Replacing residues in a minibinder against a ribonuclease P protein

The surface that the binder covered was rich in arginine and lysine, with a few nonpolar side chains among them, and it ran across helices, strands and loops. It belonged to the ribonuclease P protein component from Pontimonas, possibly represented here by a single domain. The binder was a helical miniprotein of 78 residues.

Target sequence: MLPAQHRITRGEDYRRVLGRGSKSRTPLGLVSVLDNALGSPRFGFVVSKAVGNAVLRNLVKRRLRAAAQRLLGEPYSVDVVVRAAPGATKVTVAEAEHELRKVLSR

Starting binder: YNEYDILYLFFFIVEFYRYLRRRGGGRAARRAITVAAARAYFANDPEFSKFSDSFIEQVLEEFDFEDLEDFVDDMEDQ

Modelled complex:
């Protein structure tokens, strides 16, 4: 579980990231990124039944949270929304961290 | 309609689900999440009104109630 200060918790904020953010297709799935004014990163992970059954969905959620946890000390001032693709079931925590760093780096 | 529209509409549905859960609990919200109910709730929202009923059905099929409930639980809980 990410700390509350690093989670996107308002639907309006999600819609703003999706509408205005820069978009990248990655092995994790679709990643949208929008600058925020907070001085620290916030994340949201959308994992639907397209990814698989409940066991696989929970596995993907846990891996994405673990990867994001490794990035929380970084001074990225962005909101990040990930819509997981089925291929995310094949991505390790280390690989997910790598992909997120790539997206968050300029 | 593209994959971003799917997510965009999903977050309207998240907002509606959160409203219903706060008023009547998770079981009542589960029964109330329908295309007709969402249309009624957002009747005066110009961004929601752009979506067709068939597209709303598509999004509700992609994100079943367990997905919606899990997402909202993660969003609200620590």
């Amino acid at each position: 579980m990410l700390p509350a200060q690093h989670r996107i918790t308002r639907g309006e904020d999600y819609r703003r990231v999706l509408g205005r953010g820069s978009k990248s297709r990655t092995p994790l799935g679709l990643v949208s990124v929008l600058d925020n004014a907070l001085g620290s990163p916030r994340f949201g992970f959308v994992v639907s039944k397209a990814v698989g059954n409940a066991v696989l969905r929970n596995l993907v959620k846990r891996r994405l949270r673990a990867a994001a946890q490794r990035l929380l000390g970084e001074p990225y001032s962005v909101d990040v929304v990930v819509r997981a693709a089925p291929g995310a079931t094949k991505v390790t925590v280390a690989e997910a961290e790598h992909e997120l760093r790539k997206v968050l780096s300029r | 309609y593209n994959e971003y529209d799917i997510l965009y509409l999903f977050f309207f549905i998240v907002e509606f689900y959160r409203y219903l859960r706060r008023r009547g609990g998770g079981r009542a919200a589960r029964r109330a999440i329908t295309v007709a109910a969402a249309r009624a709730y957002f009747a005066n929202d110009p961004e929601f009104s752009k979506f067709s009923d068939s597209f709303i059905e598509q999004v509700l099929e992609e994100f079943d109630f367990e997905d919606l409930e899990d997402f909202v639980d993660d969003m609200e809980d620590q």

All structures were computed, and every effect on binding was a judgment of a predicted interface, not a measurement. Each mutant was built on the running best, initially the starting binder, and compared with it.

1. With F11→R and E15→D in place, the binder was predicted to fall far short of the running best. Both positions lay in its first helix, where F11 had nestled against target Y14, L18 and V46, and E15 had formed a salt bridge with target R15. The mutant could not be placed reliably on the target. Putting a positive charge into a nonpolar patch on a basic protein was a likely cause, although the replacements were not tested separately.

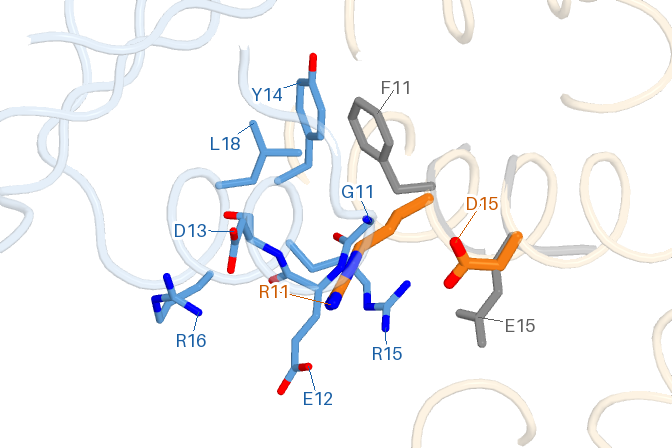
F11→R and E15→D laid onto the earlier pose near target Y14, R15 and L18, with old side chains gray, new ones orange and target residues blue. Each close-up shows one of several predicted models, with close polar atoms joined by dashes; the description keeps to bonds found in a majority of the models.

2. After E3→L, E62→D and M75→S, the binder showed a predicted loss in affinity. E3, in the first helix, had paired with target R25 and touched L30. E62, in the fourth, had paired with target R83, and M75, in the fifth, had rested on target T9, R10 and Y14. Removing a charge, shortening an acid and shrinking a nonpolar side chain could each have mattered, but no dependable model of the complex emerged to distinguish them.

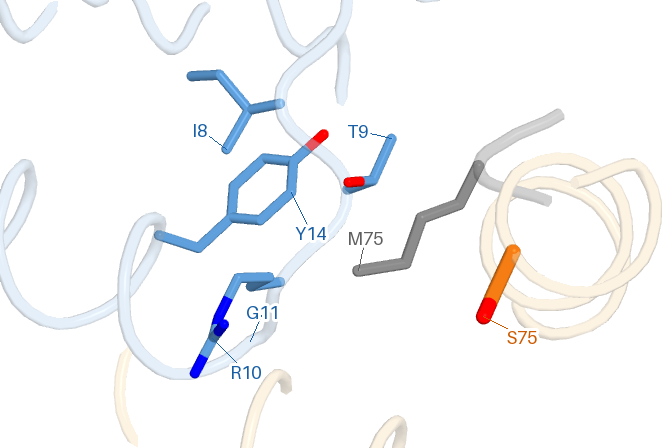
M75→S laid onto the earlier pose near target T9, R10 and Y14.

3. Together, Y4→S, D64→W and E66→H disfavored predicted binding. In the first helix, Y4 had lain against target K23 and L30, which serine only grazed, and neighboring E3 also lost touch with L30. In a binder loop, W64 met target K49 as the aspartate had, while position 66 made no lasting contact either way. The smaller side chain at position 4 and the removal of acids opposite a basic surface were both plausible costs.

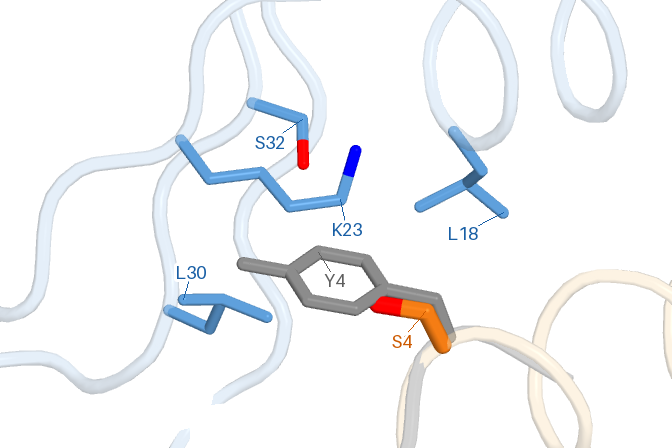
Y4→S beside target L18, K23, L30 and S32.

4. The mutant carrying E3→Y, Y8→D and E66→F was judged much worse in predicted binding than the running best. It gave up the acid that had paired with target R25 and the first-helix ring that had leaned on target R15. It also put a nonpolar ring at position 66, which had held no steady contact. Its placement was too uncertain to assign blame.

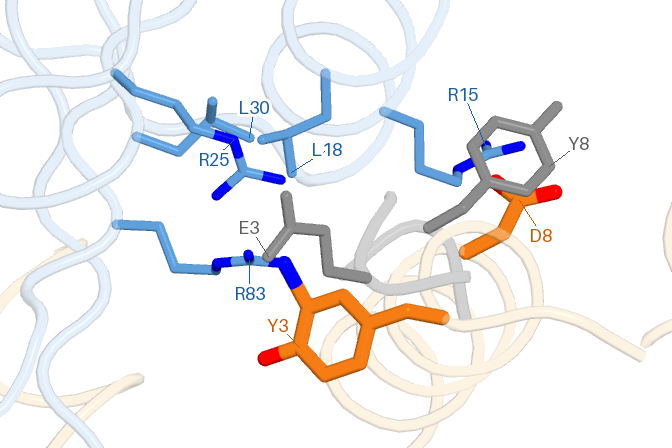
E3→Y and Y8→D near target R15, L18, R25, L30 and R83.

5. With F11→H and F12→Q in place, the binder appeared in the prediction to underperform the running best by a wide margin. F11 had covered target Y14, L18 and V46, and F12 had lain along target R15. No trustworthy binding arrangement was found. As in mutant 1, a more polar residue at position 11 accompanied a large loss, suggesting that this part of the target favored a nonpolar partner.

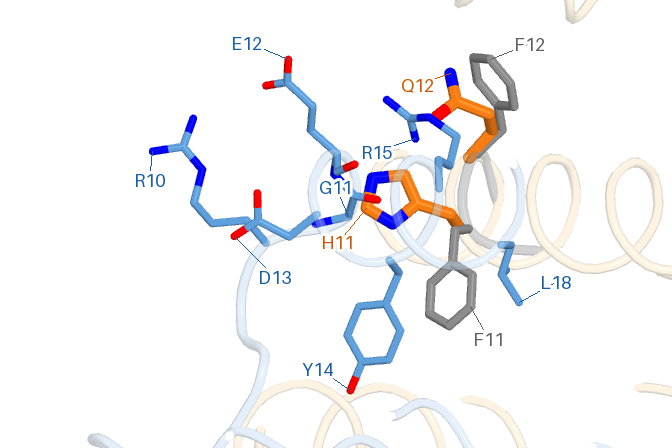
F11→H and F12→Q laid onto the earlier pose near target Y14, R15 and L18.

6. After Y4→F, the binder showed approximate parity with the running best in predicted affinity. Phenylalanine met target K23 and L30 just as tyrosine had, and binder F11 picked up contact with target R15. The tyrosine hydroxyl therefore seemed dispensable. With no clear gain, the starting binder remained the running best.

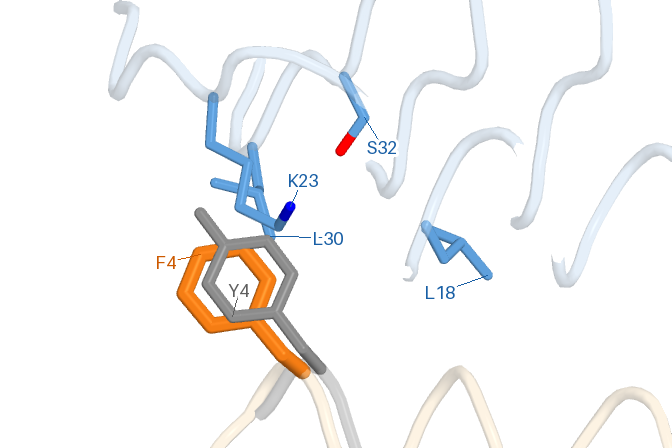
Y4→F beside target L18, K23, L30 and S32.

7. E62→F, in the binder's fourth helix, disfavored predicted binding. The glutamate had formed a salt bridge with target R83, which the ring merely brushed. Binder L7 and F63 also lost contact with target V46, although F11 gained one with target R15. This single replacement suggested that a charge partner for R83 was worth more here than nonpolar bulk.

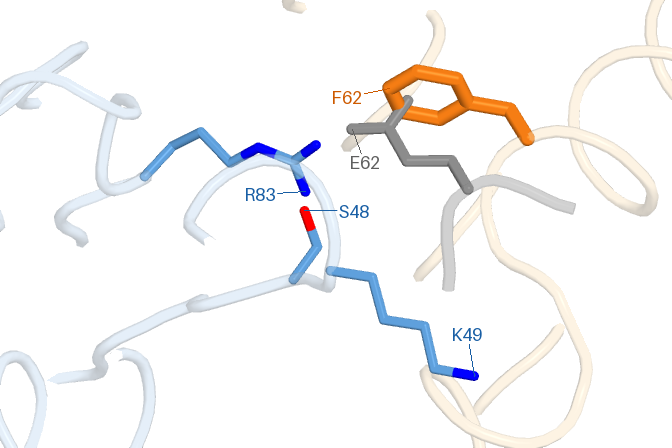
E62→F beside target S48, K49 and R83.

8. The Y4→D and F12→I mutant was judged worse in predicted binding. Aspartate gave up the ring's close fit against target K23 and L30, making only glancing contact with L18 and K23, whereas I12 still met target R15. Binder E3 lost target L30, and binder E15 exchanged its salt bridge with target R15 for a hydrogen bond to the backbone of G11. A nearby lysine was apparently not enough to make a short acid useful at position 4, though I12 may have shared the blame.

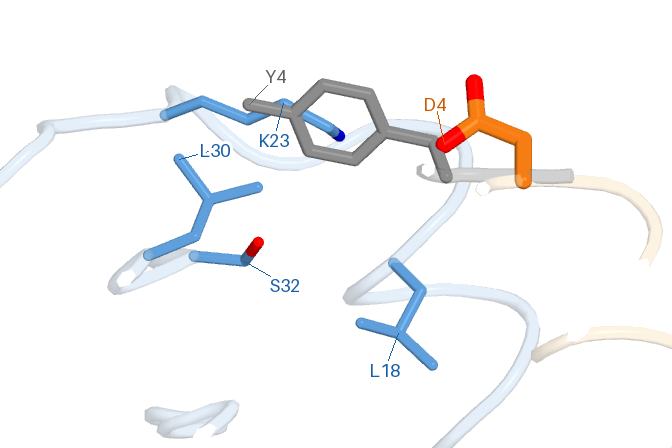
Y4→D beside target L18, K23, L30 and S32.

9. With Y8→K, E15→D and A37→Q in place, the binder was predicted to outbind the running best. D15 kept the salt bridge with target R15, K8 lost the tyrosine's contact with that arginine, and position 37, in the third helix, stayed clear of the target. Elsewhere, binder E62 gained a backbone-to-backbone hydrogen bond with target K49, and F63 reached target V47. The binder may have settled more snugly, but no single replacement could be credited. All three were carried forward, and the tolerance of D15 pointed back to R11 as the likelier problem in mutant 1.

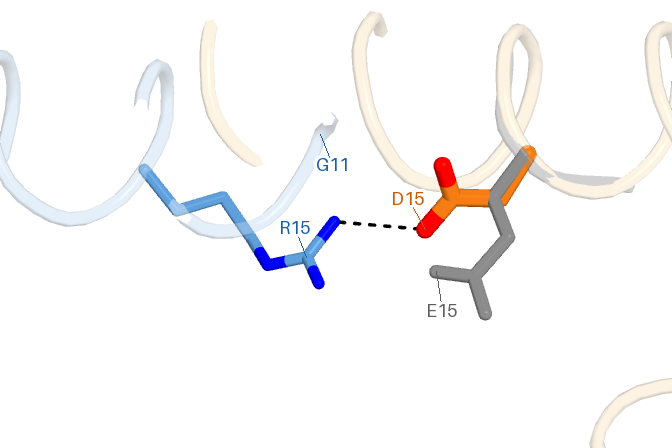
E15→D beside target G11 and R15.

10. After D77→E, the binder showed a predicted gain in affinity. In the loop at the binder's C-terminus, aspartate had only skimmed target M1, A4 and R7. Glutamate lay against M1, and its backbone formed a hydrogen bond with R7. The extra methylene probably helped this tail settle on the target while preserving its negative charge. The mutant became the running best.

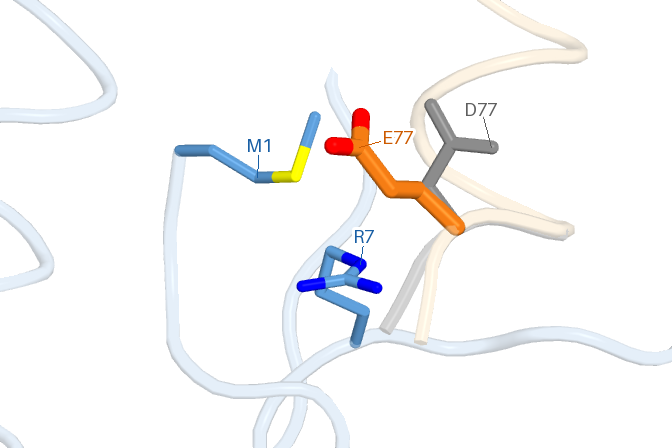
D77→E beside target M1 and R7.

11. F10→Y, F11→W and R18→T, all in the first helix, strongly disfavored predicted binding. In the starting complex, F10 had touched target V46, F11 had covered Y14, L18 and V46, and binder R18 had hydrogen-bonded to the backbone of target T9. The mutant had no credible docked position. Larger rings may have crowded the nonpolar patch, and threonine may have been too short to reach T9.

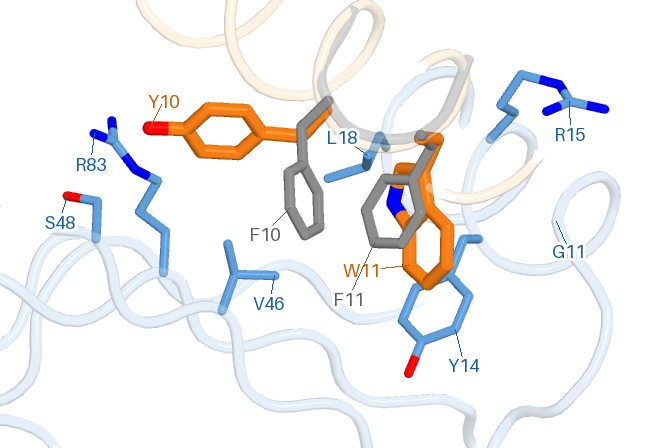
F10→Y and F11→W laid onto the earlier pose near target Y14, L18 and V46.

12. The mutant with Y4→V, E62→L and M75→Y was judged worse in predicted binding. Y4 had by then spanned target L18, G19 and K23, but valine reached only L18. L62 retained the backbone bond to target K49 while losing the glutamate's hydrogen bond to S48 and salt bridge with R83. Y75 lacked the methionine's hold on target T9, R10 and Y14. New contacts, including a salt bridge from binder D64 to target K49, apparently did not compensate.

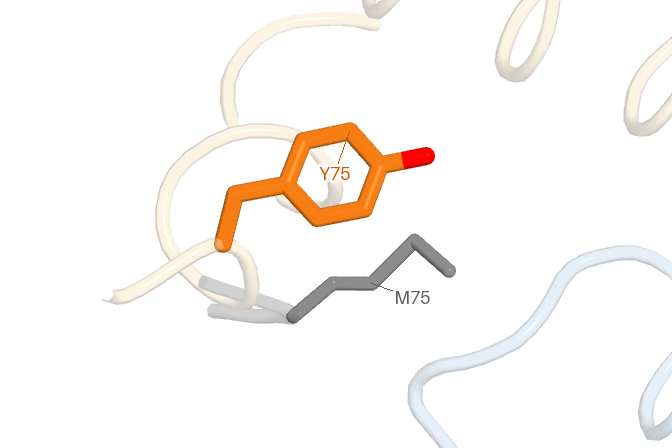
M75→Y with the old binder laid onto the new pose and no target residue close enough to be drawn.

13. With Y19→R in place, the binder was predicted to underperform the running best severely. Neither side chain at this first-helix position made steady contact with the target, so the effect seemed indirect. Binder E62 lost its contacts with target S48 and K49, while D74 gained a salt bridge with target K61. The arginine might have disturbed the binder's own packing or been repelled by the basic target, but the contacts did not establish a cause.

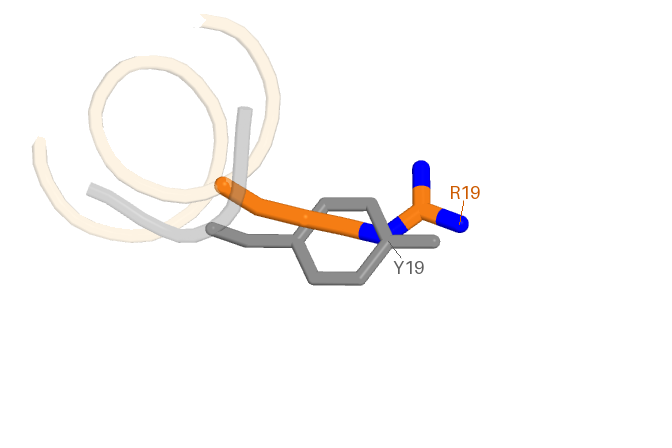
Y19→R, with no target residue close enough to be drawn.

14. After D15→E, F65→P and E77→D, the binder showed a large predicted loss in affinity. Position 15 kept its salt bridge with target R15. D77 gave up target M1 and the backbone bond to R7, instead touching A4 and pairing with R7's charge. Binder position 65 made no steady contact before or after, but proline there could have distorted the fifth helix. Undoing the gain of mutant 10 probably contributed too.

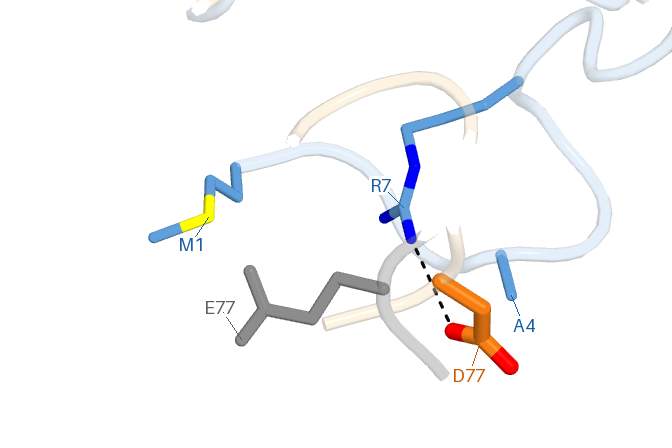
E77→D beside target M1, A4 and R7.

15. M75→H, in the fifth helix, strongly disfavored predicted binding. Histidine kept none of the methionine's contacts with target T9, R10 and Y14. Binder D74 also lost its salt bridge with target R65, while F63 and D67 lost touch with target V47 and R57, respectively. New hydrogen bonds from the first helix did not offset this. Since tyrosine had also disengaged here, the site seemed to suit a flexible nonpolar chain better than a ring.

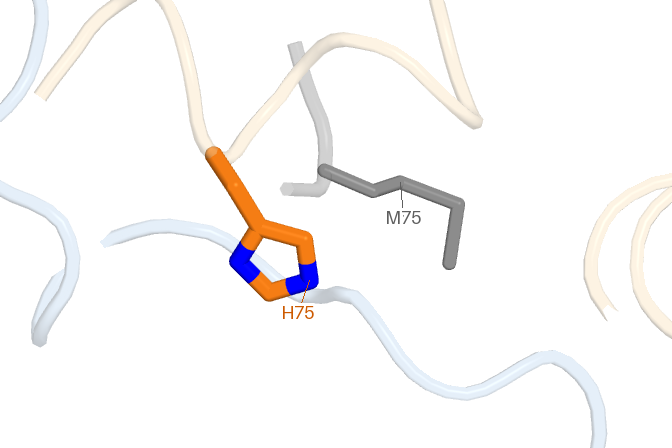
M75→H with the old binder laid onto the new pose and no target residue close enough to be drawn.

16. The Y17→V and S49→A mutant was judged worse in predicted binding. Neither binder position, one in the first helix and the other in a loop, engaged the target before or after. Binder D70 lost a salt bridge with target R65, but the contacts did not explain why. A change in the binder's internal support was one possibility.

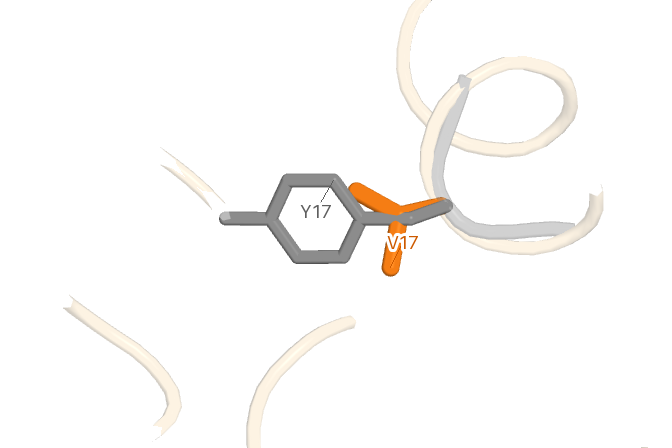
Y17→V, with no target residue close enough to be drawn.

17. With Y4→F and F71→Q in place, the binder was predicted to outbind the running best, and both were kept. F4 lay against target K23 and L30, where Y4 had met L18, G19 and K23. In the fifth helix, F71 had touched target Y14, F45 and V46, whereas glutamine hydrogen-bonded to the backbone of F45. Binder K8 and F11 gained contacts with target R15, while E61 lost its bond to target K49 and E62 released target S48. Because Y4→F alone had been neutral, Q71 was a plausible source of the gain, but that comparison had used an earlier background.

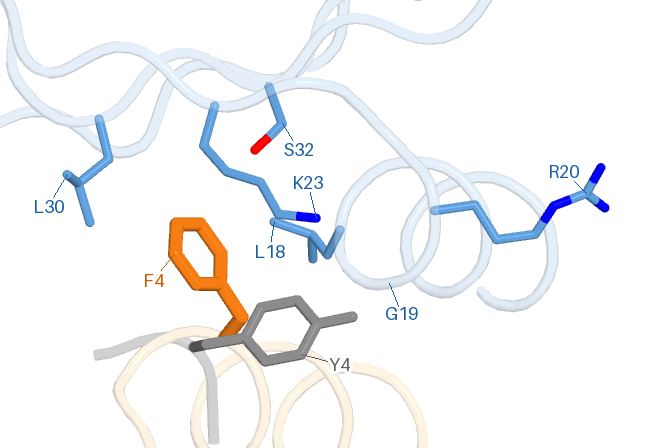
Y4→F beside target L18, G19, K23 and L30.

Mutant 17 was the best design overall, combining Y4→F, Y8→K, E15→D, A37→Q, F71→Q and D77→E. Its interface was modelled with confidence, and its predicted binding was far better than that of the starting binder.

Final binder: YNEFDILKLFFFIVDFYRYLRRRGGGRAARRAITVAQARAYFANDPEFSKFSDSFIEQVLEEFDFEDLEDQVDDMEEQ

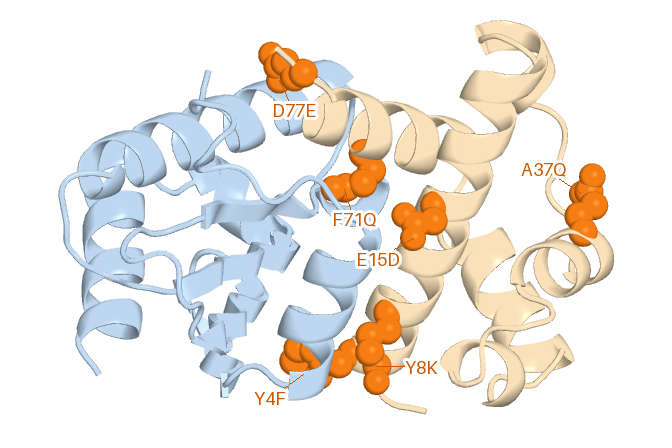
The whole final complex, with the target pale blue, the binder pale orange and side chains that differ from the start shown as orange spheres.

The predictions favored a nonpolar center surrounded by acids. On the binder's first helix, that meant phenylalanine at position 11 against target Y14, L18 and V46, supported by L7 and F12, and an aromatic ring at position 4 against target K23 and L30. Toward the other end, they favored methionine at 75 against target T9 and Y14, and glutamate at 77 beside target R7. Glutamine at 71 suited the backbone of target F45.

Around that center, the final model paired binder E3 with target R25, D15 with R15, E62 with R83, D64 and D67 with K49, E66 and D70 with R57, and D74 with K61 and R65. Of these acids, only E62 was tested by a lone replacement.

The predictions argued against a ring at binder position 75, a nonpolar residue at 62 and arginine at 19. With less certainty, because other replacements came along, they also disfavored polar or oversized residues at 11, small ones at 4 and proline in the fifth helix. Even positions that did not touch the target could not be assumed free to change.